# Designing an antibody Fv against a Desulfobacterales response regulator

Target, a response regulator or one domain of it: MRLNLLIVESDNFFRKNLARRLPDEKNWRVLFAGHLIEAIKIVKRENIDVVLLGLKDLKKEGLMILKEVKNIRPLTEIITINSSDQIDLSIEGMKLGAFDDFIVPFDLESLVRRIREAHQKKKRLKKQKR

Starting design: VH: EVQLQQSGAELVKPGASVKLSCTASGFTLTNYYMHWVKQRPEQGLEWIGRINPSNGKTKYDPKFQGKATITADTSSNSAYLQLSSLTSEDTAVYYCSRLANFQPPDYWGQGTLVTVSA VL: DIQMTQSPSSLSASLGGKVTITCKASQDIKELLAWYQHKPGKGPRLLIHYASRLQPGIPSRFSGSGSGRDYSFSISNLEPEDIATYYCLQDYSGYTFGGGTKLEIK

This is the structural model for those sequences.
Amino acid sequence: MRLNLLIVESDNFFRKNLARRLPDEKNWRVLFAGHLIEAIKIVKRENIDVVLLGLKDLKKEGLMILKEVKNIRPLTEIITINSSDQIDLSIEGMKLGAFDDFIVPFDLESLVRRIREAHQKKKRLKKQKR
Amino acid sequence: EVQLQQSGAELVKPGASVKLSCTASGFTLTNYYMHWVKQRPEQGLEWIGRINPSNGKTKYDPKFQGKATITADTSSNSAYLQLSSLTSEDTAVYYCSRLANFQPPDYWGQGTLVTVSA
Amino acid sequence: DIQMTQSPSSLSASLGGKVTITCKASQDIKELLAWYQHKPGKGPRLLIHYASRLQPGIPSRFSGSGSGRDYSFSISNLEPEDIATYYCLQDYSGYTFGGGTKLEIK
């Protein structure tokens, strides 16, 4: 089953560099947004399975995106990416229903594993809902 | 204002060990990987390994497994490179550098010369 | 293991001229390539990342381009302070430097 992954990150080079390093798997579709309005448009238009949400530069706007995504798509899983000097944002993100939180620097392999686990969780919850 | 200050030159005998330091100012280590790089005389640059200072996790180039040990001390804002069982092949300048996720190293130390001589 | 082949190994040019240095990767590195300037007694200086993006504070006479396996770096309007050794670095998978290019001004 195809994984629809949305990367929400205002740092264009971090976003592109991350995307270039993700697995080159035929069942992954990667979409991008920089800010709240763009991210919400995509989430309404597309069935997004997993969101990677950069909190480093987005900060409180990132938390607004998290809340709105969970409101629009309750089964979509969100993984936040943050820096160690903003741990309060990570804590709030987890309270708002994030699947996991990564503090830079992190191993890409660990992130990829959690993306797959988030996707599997969504698939199980959809089956149970039937 | 970001700076990496490395320890001074070392003259050591074969078979000994040496520990080099790299101290950061203008930033906190915990948001960066720290790299170590070797440059032999008239040679290019070789990556040795990196450390995530917040959790102590390291990765090394296979050529340096067993030769190099990278550590960090967040309280002193410093990273270290220990080289063991020194031979003439270890005579080189050693650089430290910092690295954000998915970006190349942006700031480098001035280098530390290690000379291995009988 | 990704290998980087940098050429030429040395190069001589006139003040005000232009030089071009190339790096070829053993596989597609998806533009994840940096260029460094290295002078004796100092640490390497990052000039360009993502193949073509200038670091803040680097003059526009430095430029980079390329994709896939083939990358180039140019310096126009050469100045005396450009005397250095230049290296590419790939960071797509592991970290591999090119062999370096010594630039001299004649």
């Amino acid at each position: 089953m195809r994984l629809n992954l949305l990367i929400v990150e205002s740092d264009n080079f971090f976003r592109k560099n991350l995307a270039r390093r993700l697995p080159d798997e035929k069942n992954w579709r990667v979409l991008f947004a920089g800010h709240l309005i763009e991210a919400i448009k995509i989430v309404k238009r597309e069935n997004i399975d997993v969101v990677l949400l950069g909190l480093k530069d987005l900060k409180k706007e990132g938390l607004m995106i998290l809340k709105e995504v969970k409101n629009i798509r309750p089964l979509t899983e969100i993984i936040t990416i943050n820096s160690s000097d903003q741990i309060d944002l990570s804590i709030e993100g987890m309270k708002l229903g994030a699947f996991d939180d990564f503090i830079v620097p992190f191993d890409l392999e660990s992130l990829v594993r959690r993306i797959r686990e988030a996707h599997q969780k969504k698939k199980r919850l959809k089956k149970q809902k039937r | 204002e970001v700076q990496l200050q490395q320890s001074g030159a070392e003259l050591v005998k074969p078979g000994a060990s040496v520990k080099l330091s790299c101290t950061a100012s203008g930033f906190t280590l915990t948001n960066y990987y720290m790299h170590w790089v070797k440059q032999r005389p008239e040679q290019g640059l070789e990556w040795i390994g990196r450390i995530n200072p917040s959790n102590g996790k390291t990765k090394y180039d296979p050529k340096f497994q067993g030769k190099a040990t990278i550590t960090a001390d967040t309280s002193s804002n410093s990273a270290y490179l220990q080289l063991s069982s020194l031979t003439s092949e270890d005579t080189a300048v050693y650089y430290c550098s910092r690295l954000a996720n998915f970006q190349p190293p942006d700031y480098w130390g001035q280098g530390t010369l290690v000379t291995v001589s009988a | 293991d990704i290998q980087m082949t940098q050429s030429p190994s040395s190069l001589s040019a006139s003040l005000g001229g232009k030089v071009t240095i190339t790096c070829k990767a053993s596989q597609d590195i998806k533009e994840l390539l940096a260029w460094y300037q290295h002078k004796p007694g100092k640490g390497p200086r990052l000039l360009i990342h993502y193949a073509s993006r200038l670091q803040p504070g680097i003059p526009s006479r430095f430029s980079g381009s390329g994709s896939g396996r083939d990358y180039s770096f140019s310096i126009s309007n050469l100045e005396p302070e450009d005397i250095a050794t230049y290296y590419c670095l790939q960071d797509y998978s592991g970290y591999t430097f090119g062999g370096g290019t010594k630039l001299e001004i004649k």

The site combines helical target residues (F13, F14, K16, N17, L18, R20, R21, L108, E109), the strand residue I103, and the loops S83–D85 and V104–D107. Binder residues are marked VH or VL and numbered sequentially along each chain; unmarked residues belong to the target. All structures and binding effects here are computed, not measured. The starting design is the first lead.

## Design 1

VH F102, in CDR-H3, nestles among F14, N17, L18, R21, F106 and L108, and its backbone hydrogen-bonds to N17. Does VH F102→Y tend to improve or spoil predicted binding?

It spoils it badly. No reliable bound structure emerges, perhaps because this largely nonpolar pocket cannot accommodate an added hydroxyl.

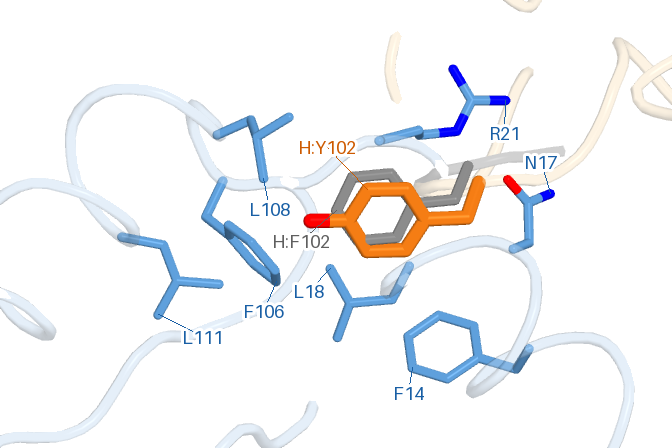
VH F102→Y near F14, L18, F106 and L108, with the old side chain gray, the new one orange and target residues blue. Only one of the repeated predictions is pictured each time, with dashes for its possible hydrogen bonds; some don't hold up in repeat predictions, and the text doesn't count them.

## Design 2

VH Y33 lies against P105 and hydrogen-bonds to D107 and the F106 backbone. VH N52 contacts P105 and bonds to its backbone. Is VH Y33→W + VH N52→S predicted to bind worse?

No, about equally, so the lead stays. VH W33 rests on P105 and F106, VH S52 only grazes P105, and VH N31 gains contact with V104. The added packing may offset the lost hydrogen bonds.

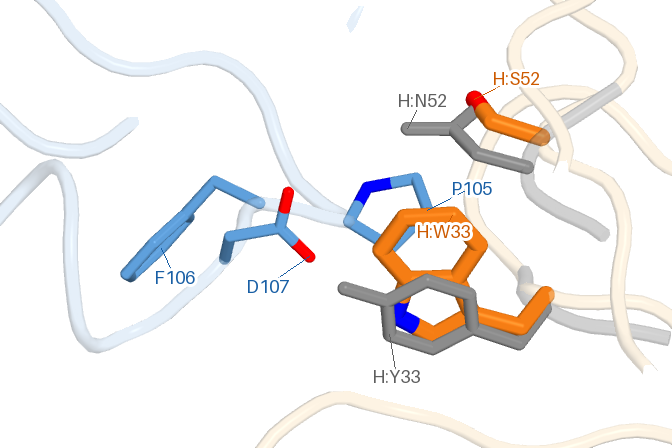
VH Y33→W + VH N52→S beside P105, F106 and D107.

## Design 3

VL R53, in CDR-L2, leans on F13. How should VL R53→I rank against the current lead in predicted binding?

Above it, making this the new lead. VL I53 keeps the contact, and the VH F102 backbone gains a hydrogen bond to R21. A compact nonpolar side chain probably suits the F13 ring better than a flexible, charged one.

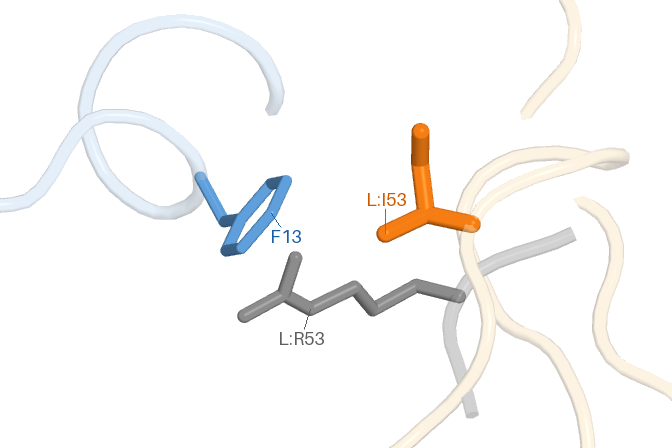
VL R53→I beside F13.

## Design 4

VH F102 fills its pocket, with backbone bonds to N17 and R21. Is predicted binding enhanced by VH F102→L?

No, it is diminished. Leucine keeps those bonds and packs against F14, L18 and R21, but no longer against N17, F106 or L108. VH T30 also loses its hydrogen bond to S84. Being nonpolar is apparently not enough without the ring's reach.

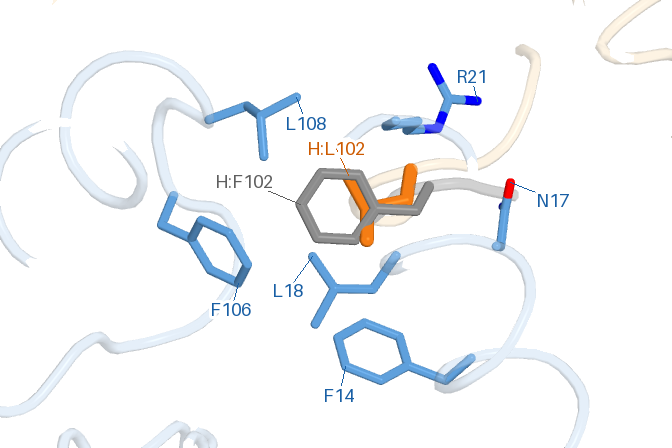
VH F102→L among F14, L18, R21, F106 and L108.

## Design 5

The VH F102 ring spans the pocket from F14 to L108. If we swap in VH F102→S, does the modelled binder hold on any differently?

Yes, it holds on far less well, and no dependable pose is found. Small, polar serine would presumably leave the pocket mostly empty.

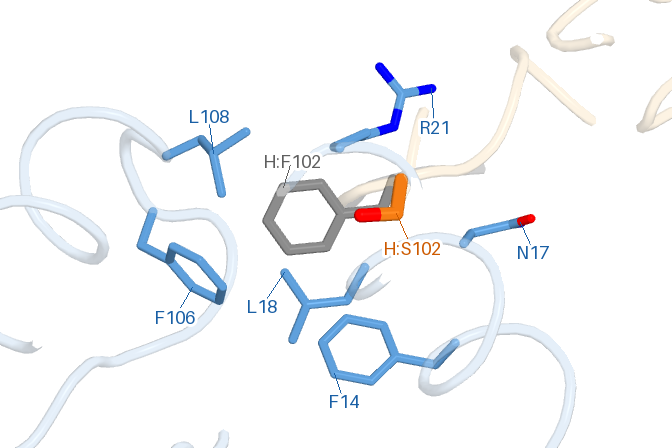
VH F102→S among F14, L18, F106 and L108.

## Design 6

VH F102 touches both the helix around L18 and the loop at F106. Does VH F102→I tend to improve or spoil predicted binding?

It spoils it severely. Isoleucine contacts F14, N17, L18 and R21 but misses F106 and L108. The backbone bond to N17 goes, as does the VH T30 bond to S84. Branching near the backbone may make it a poorer fit than leucine.

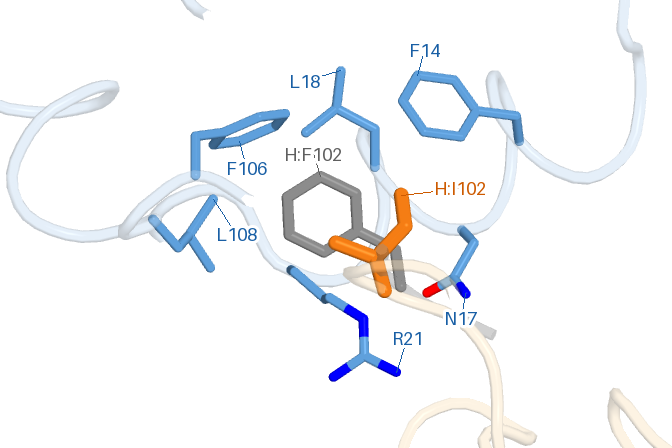
VH F102→I among F14, N17, L18, R21 and F106.

## Design 7

VL L32, in CDR-L1, sits against N17, R20 and R21. Is VL L32→Y expected to bind worse?

Yes, worse. Tyrosine contacts both arginines and hydrogen-bonds to the R20 backbone. However, the salt bridges from VL E31 to R20 and VH R50 to D107 disappear, along with the VH F102 bond to R21. The bulkier ring may shift how the Fv sits.

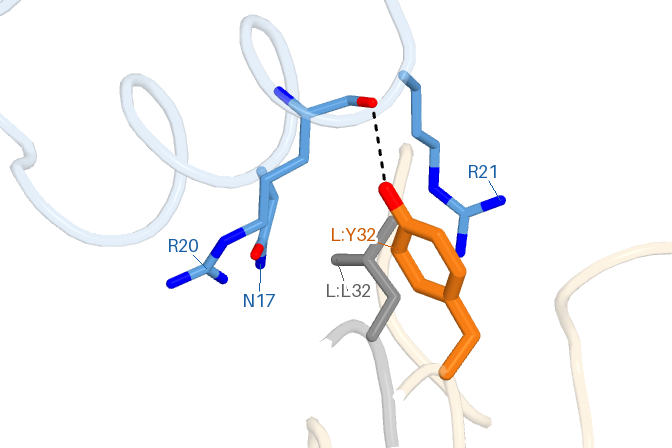
VL L32→Y beside N17, R20 and R21.

## Design 8

Next to VH F102 in its pocket, VH Q103 merely brushes F13, F14, N17 and R21. Where should VH F102→I + VH Q103→M rank in predicted binding?

Below the current lead. Isoleucine again misses F106 and L108, VH M103 settles on N17, and the VH R50 salt bridge is lost. The drop is smaller than with isoleucine alone, so methionine may partly compensate.

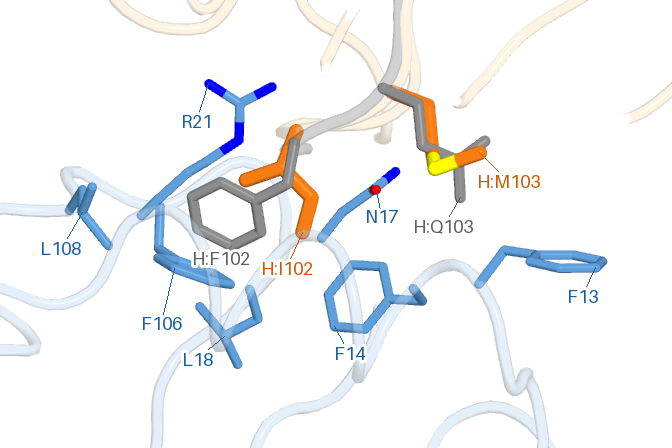
VH F102→I + VH Q103→M near F13, F14, N17, R21 and F106.

## Design 9

VH F102 contacts R21 as well as the nonpolar F14, L18, F106 and L108. Does VH F102→K enhance predicted binding?

No, it greatly diminishes it, and the complex cannot be modelled with confidence. Burying a positive charge beside R21 is probably costly.

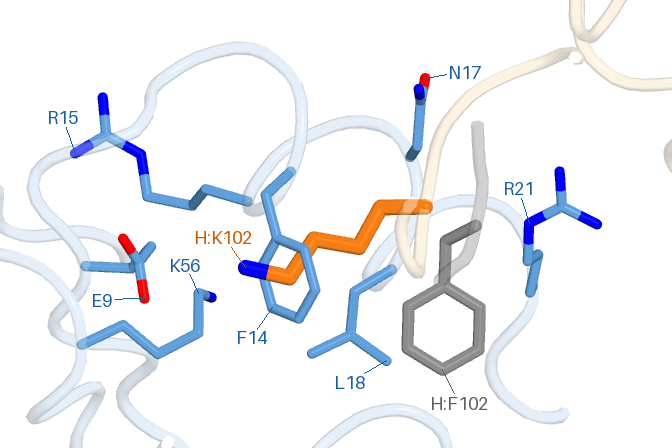
VH F102→K, laid onto the earlier design's pose, near F14, N17, L18 and R21.

## Design 10

VL I53 rests on F13. With VL I53→V swapped in, is the binder expected to hold on any differently?

Not really, and isoleucine stays. Valine still reaches F13, suggesting that a small nonpolar contact suffices.

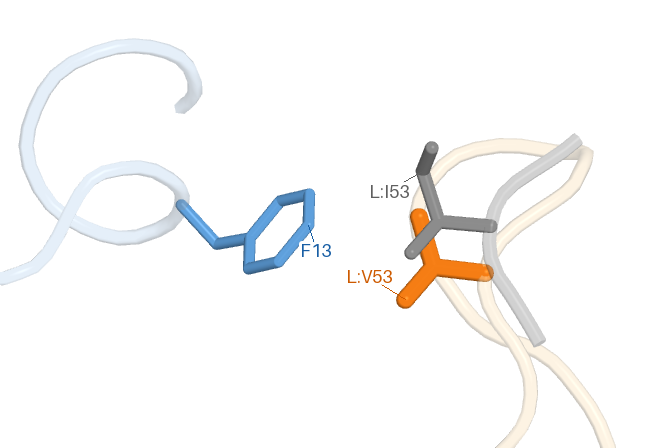
VL I53→V beside F13.

## Design 11

VH N101, in CDR-H3, contacts P105 and F106 and hydrogen-bonds to the F106 backbone. VL S93 has no lasting target contact. Does VH N101→Q + VL S93→K tend to improve or spoil predicted binding?

It improves it, and both changes join the lead. VH Q101 keeps those contacts and adds F14 and V104, though VH F102 loses its bond to R21. VL K93 makes no stable contact either. Glutamine's longer reach is a plausible explanation, but neither change is tested alone.

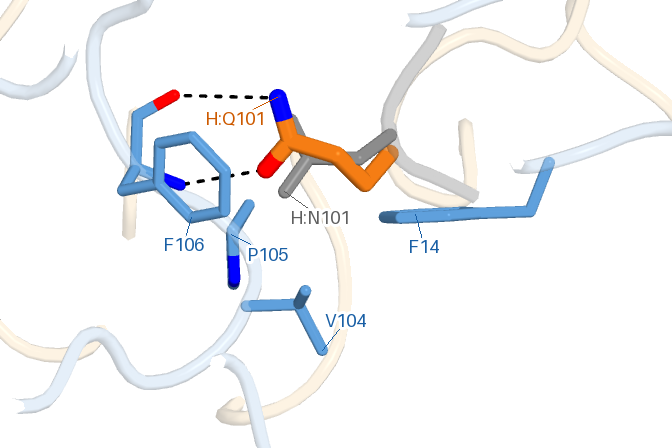
VH N101→Q beside F14, V104, P105 and F106.

## Design 12

VL Y50, in CDR-L2, lies against F13, K16 and R20, and hydrogen-bonds to R20. Is VL Y50→L predicted to bind worse?

No, better, and it becomes the lead. Leucine gives up K16 and R20 but contacts F13 and N17, while VL H49 gains contact with F13 and VL L32 with R20. The smaller side chain may let its neighbors settle closer to the helix.

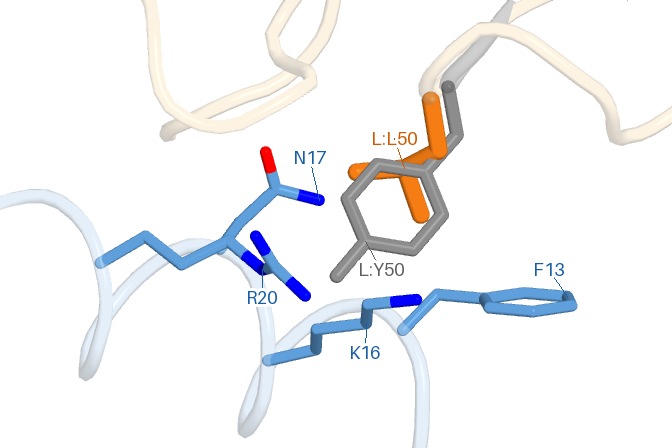
VL Y50→L beside F13, K16, N17 and R20.

## Design 13

VH N52 touches P105 and bonds to its backbone, while the framework residue VL H49 contacts F13. How should VH N52→W + VL H49→Y rank in predicted binding?

Below the current lead. VH W52 packs along P105–D107 and bonds to the P105 and F106 backbones. But VL Y49 and VL L50 both leave F13, the latter gaining R20, and VH N31 loses its bond to the S84 backbone. Uncovering F13 may outweigh the gains, though either change could be responsible.

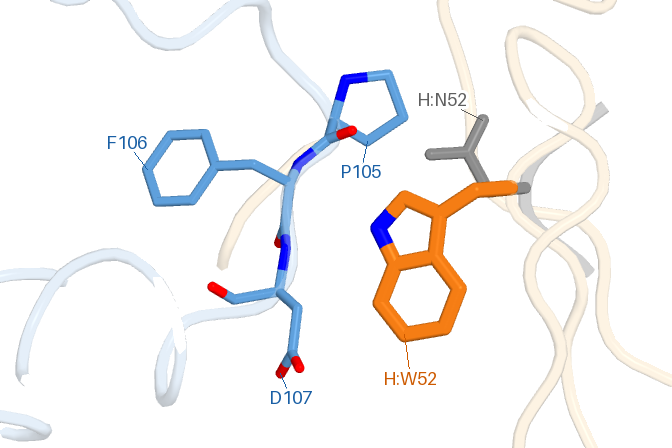
VH N52→W beside P105, F106 and D107.

## Design 14

VH N31 hydrogen-bonds to S84 and contacts V104, whereas VH S54 has no consistent target partner. Is predicted binding enhanced by VH N31→K + VH S54→K?

No, it is essentially unaltered, and neither change is kept. VH K31 only skims S84, D85 and P105, and VH N52 stops packing against P105. VH K54 bonds to the I103 and P105 backbones, possibly balancing those losses.

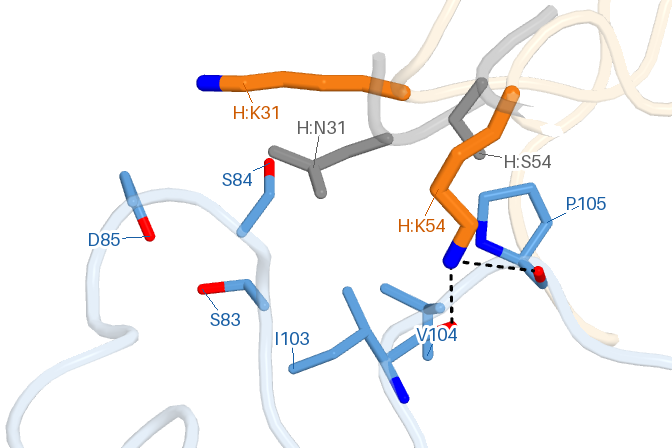
VH N31→K + VH S54→K near S84, D85, I103 and P105.

## Design 15

VH S54, in CDR-H2, does not steadily engage the target. If we swap in VH S54→K alone, does the predicted hold differ?

Not really, so serine stays. Lysine contacts I103 and bonds to the I103 and V104 backbones. Such bonds may do little more than replace bonds to water.

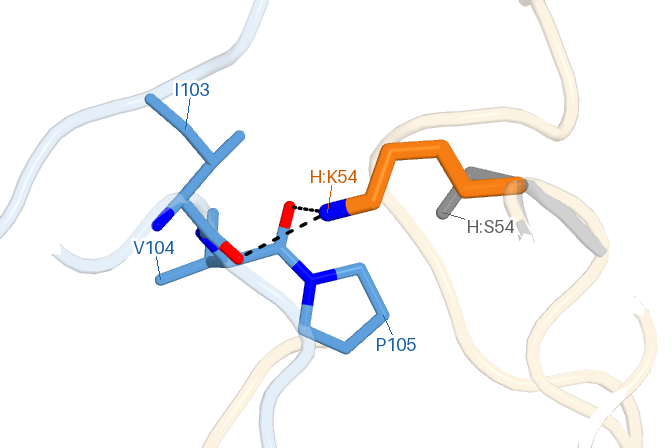
VH S54→K beside I103, V104 and P105.

## Design 16

VH T30, in CDR-H1, now only brushes S84, V104 and P105. Does VH T30→F tend to improve or spoil predicted binding?

It seems to do neither, and is not kept. The ring rests on S84, which probably offers little nonpolar surface to bury.

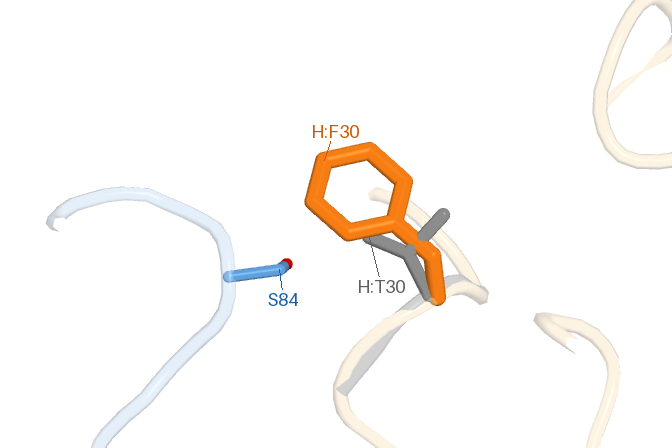
VH T30→F beside S84.

## Design 17

VH Y32, in CDR-H1, makes only glancing contact with P105. Is VH Y32→F expected to bind worse?

No, about equally, and tyrosine stays. Phenylalanine is just as peripheral, so the hydroxyl appears to matter little.

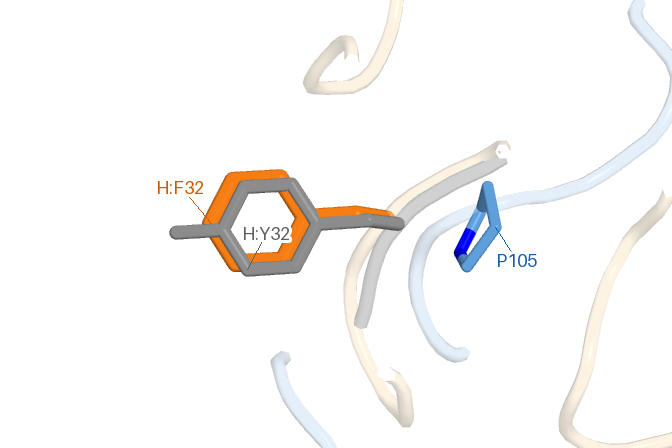
VH Y32→F beside P105.

## The final design and what the target favors

Design 12 is the best overall, carrying VH N101→Q + VL Y50→L + VL R53→I + VL S93→K. It has a confidently modelled interface and is predicted to bind far better than the start.

Final sequence: VH: EVQLQQSGAELVKPGASVKLSCTASGFTLTNYYMHWVKQRPEQGLEWIGRINPSNGKTKYDPKFQGKATITADTSSNSAYLQLSSLTSEDTAVYYCSRLAQFQPPDYWGQGTLVTVSA VL: DIQMTQSPSSLSASLGGKVTITCKASQDIKELLAWYQHKPGKGPRLLIHLASILQPGIPSRFSGSGSGRDYSFSISNLEPEDIATYYCLQDYKGYTFGGGTKLEIK

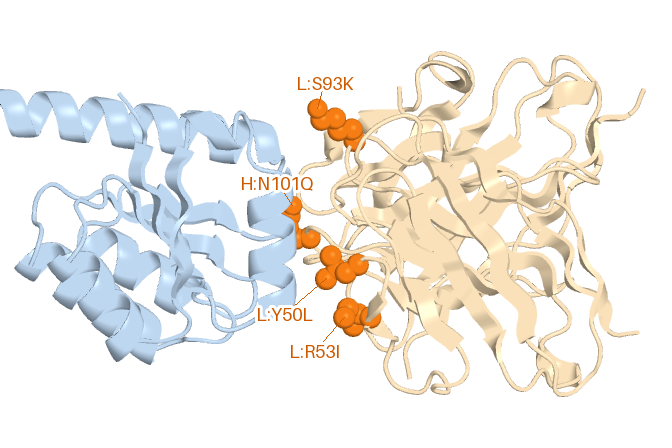
The final complex, with the target pale blue, the binder pale orange and side chains that differ from the start as orange spheres.

The predictions favor phenylalanine at VH 102, filling the pocket lined by F14, L18, F106 and L108. Every replacement tried does worse, whether aliphatic, polar or charged. Beside it, VH Q101, adopted together with VL K93, reaches F14 and V104 while bonding to the F106 backbone.

Around F13, they favor compact nonpolar side chains: leucine at VL 50 and isoleucine or valine at VL 53, with VL H49 alongside. R20 and R21 pair with the acidic VL E31 and VL D91, and VL 32 prefers leucine to tyrosine.

VH N31, VH Y33 and VH N52 hydrogen-bond to the target's loops, and VH K59 forms a salt bridge with E109. The loop contacts tolerate some substitution, but new ones from VH 30 or VH 54 bring no predicted gain. The things to avoid are disturbing the phenylalanine pocket and adding bulk that costs existing contacts with F13 or the salt bridges.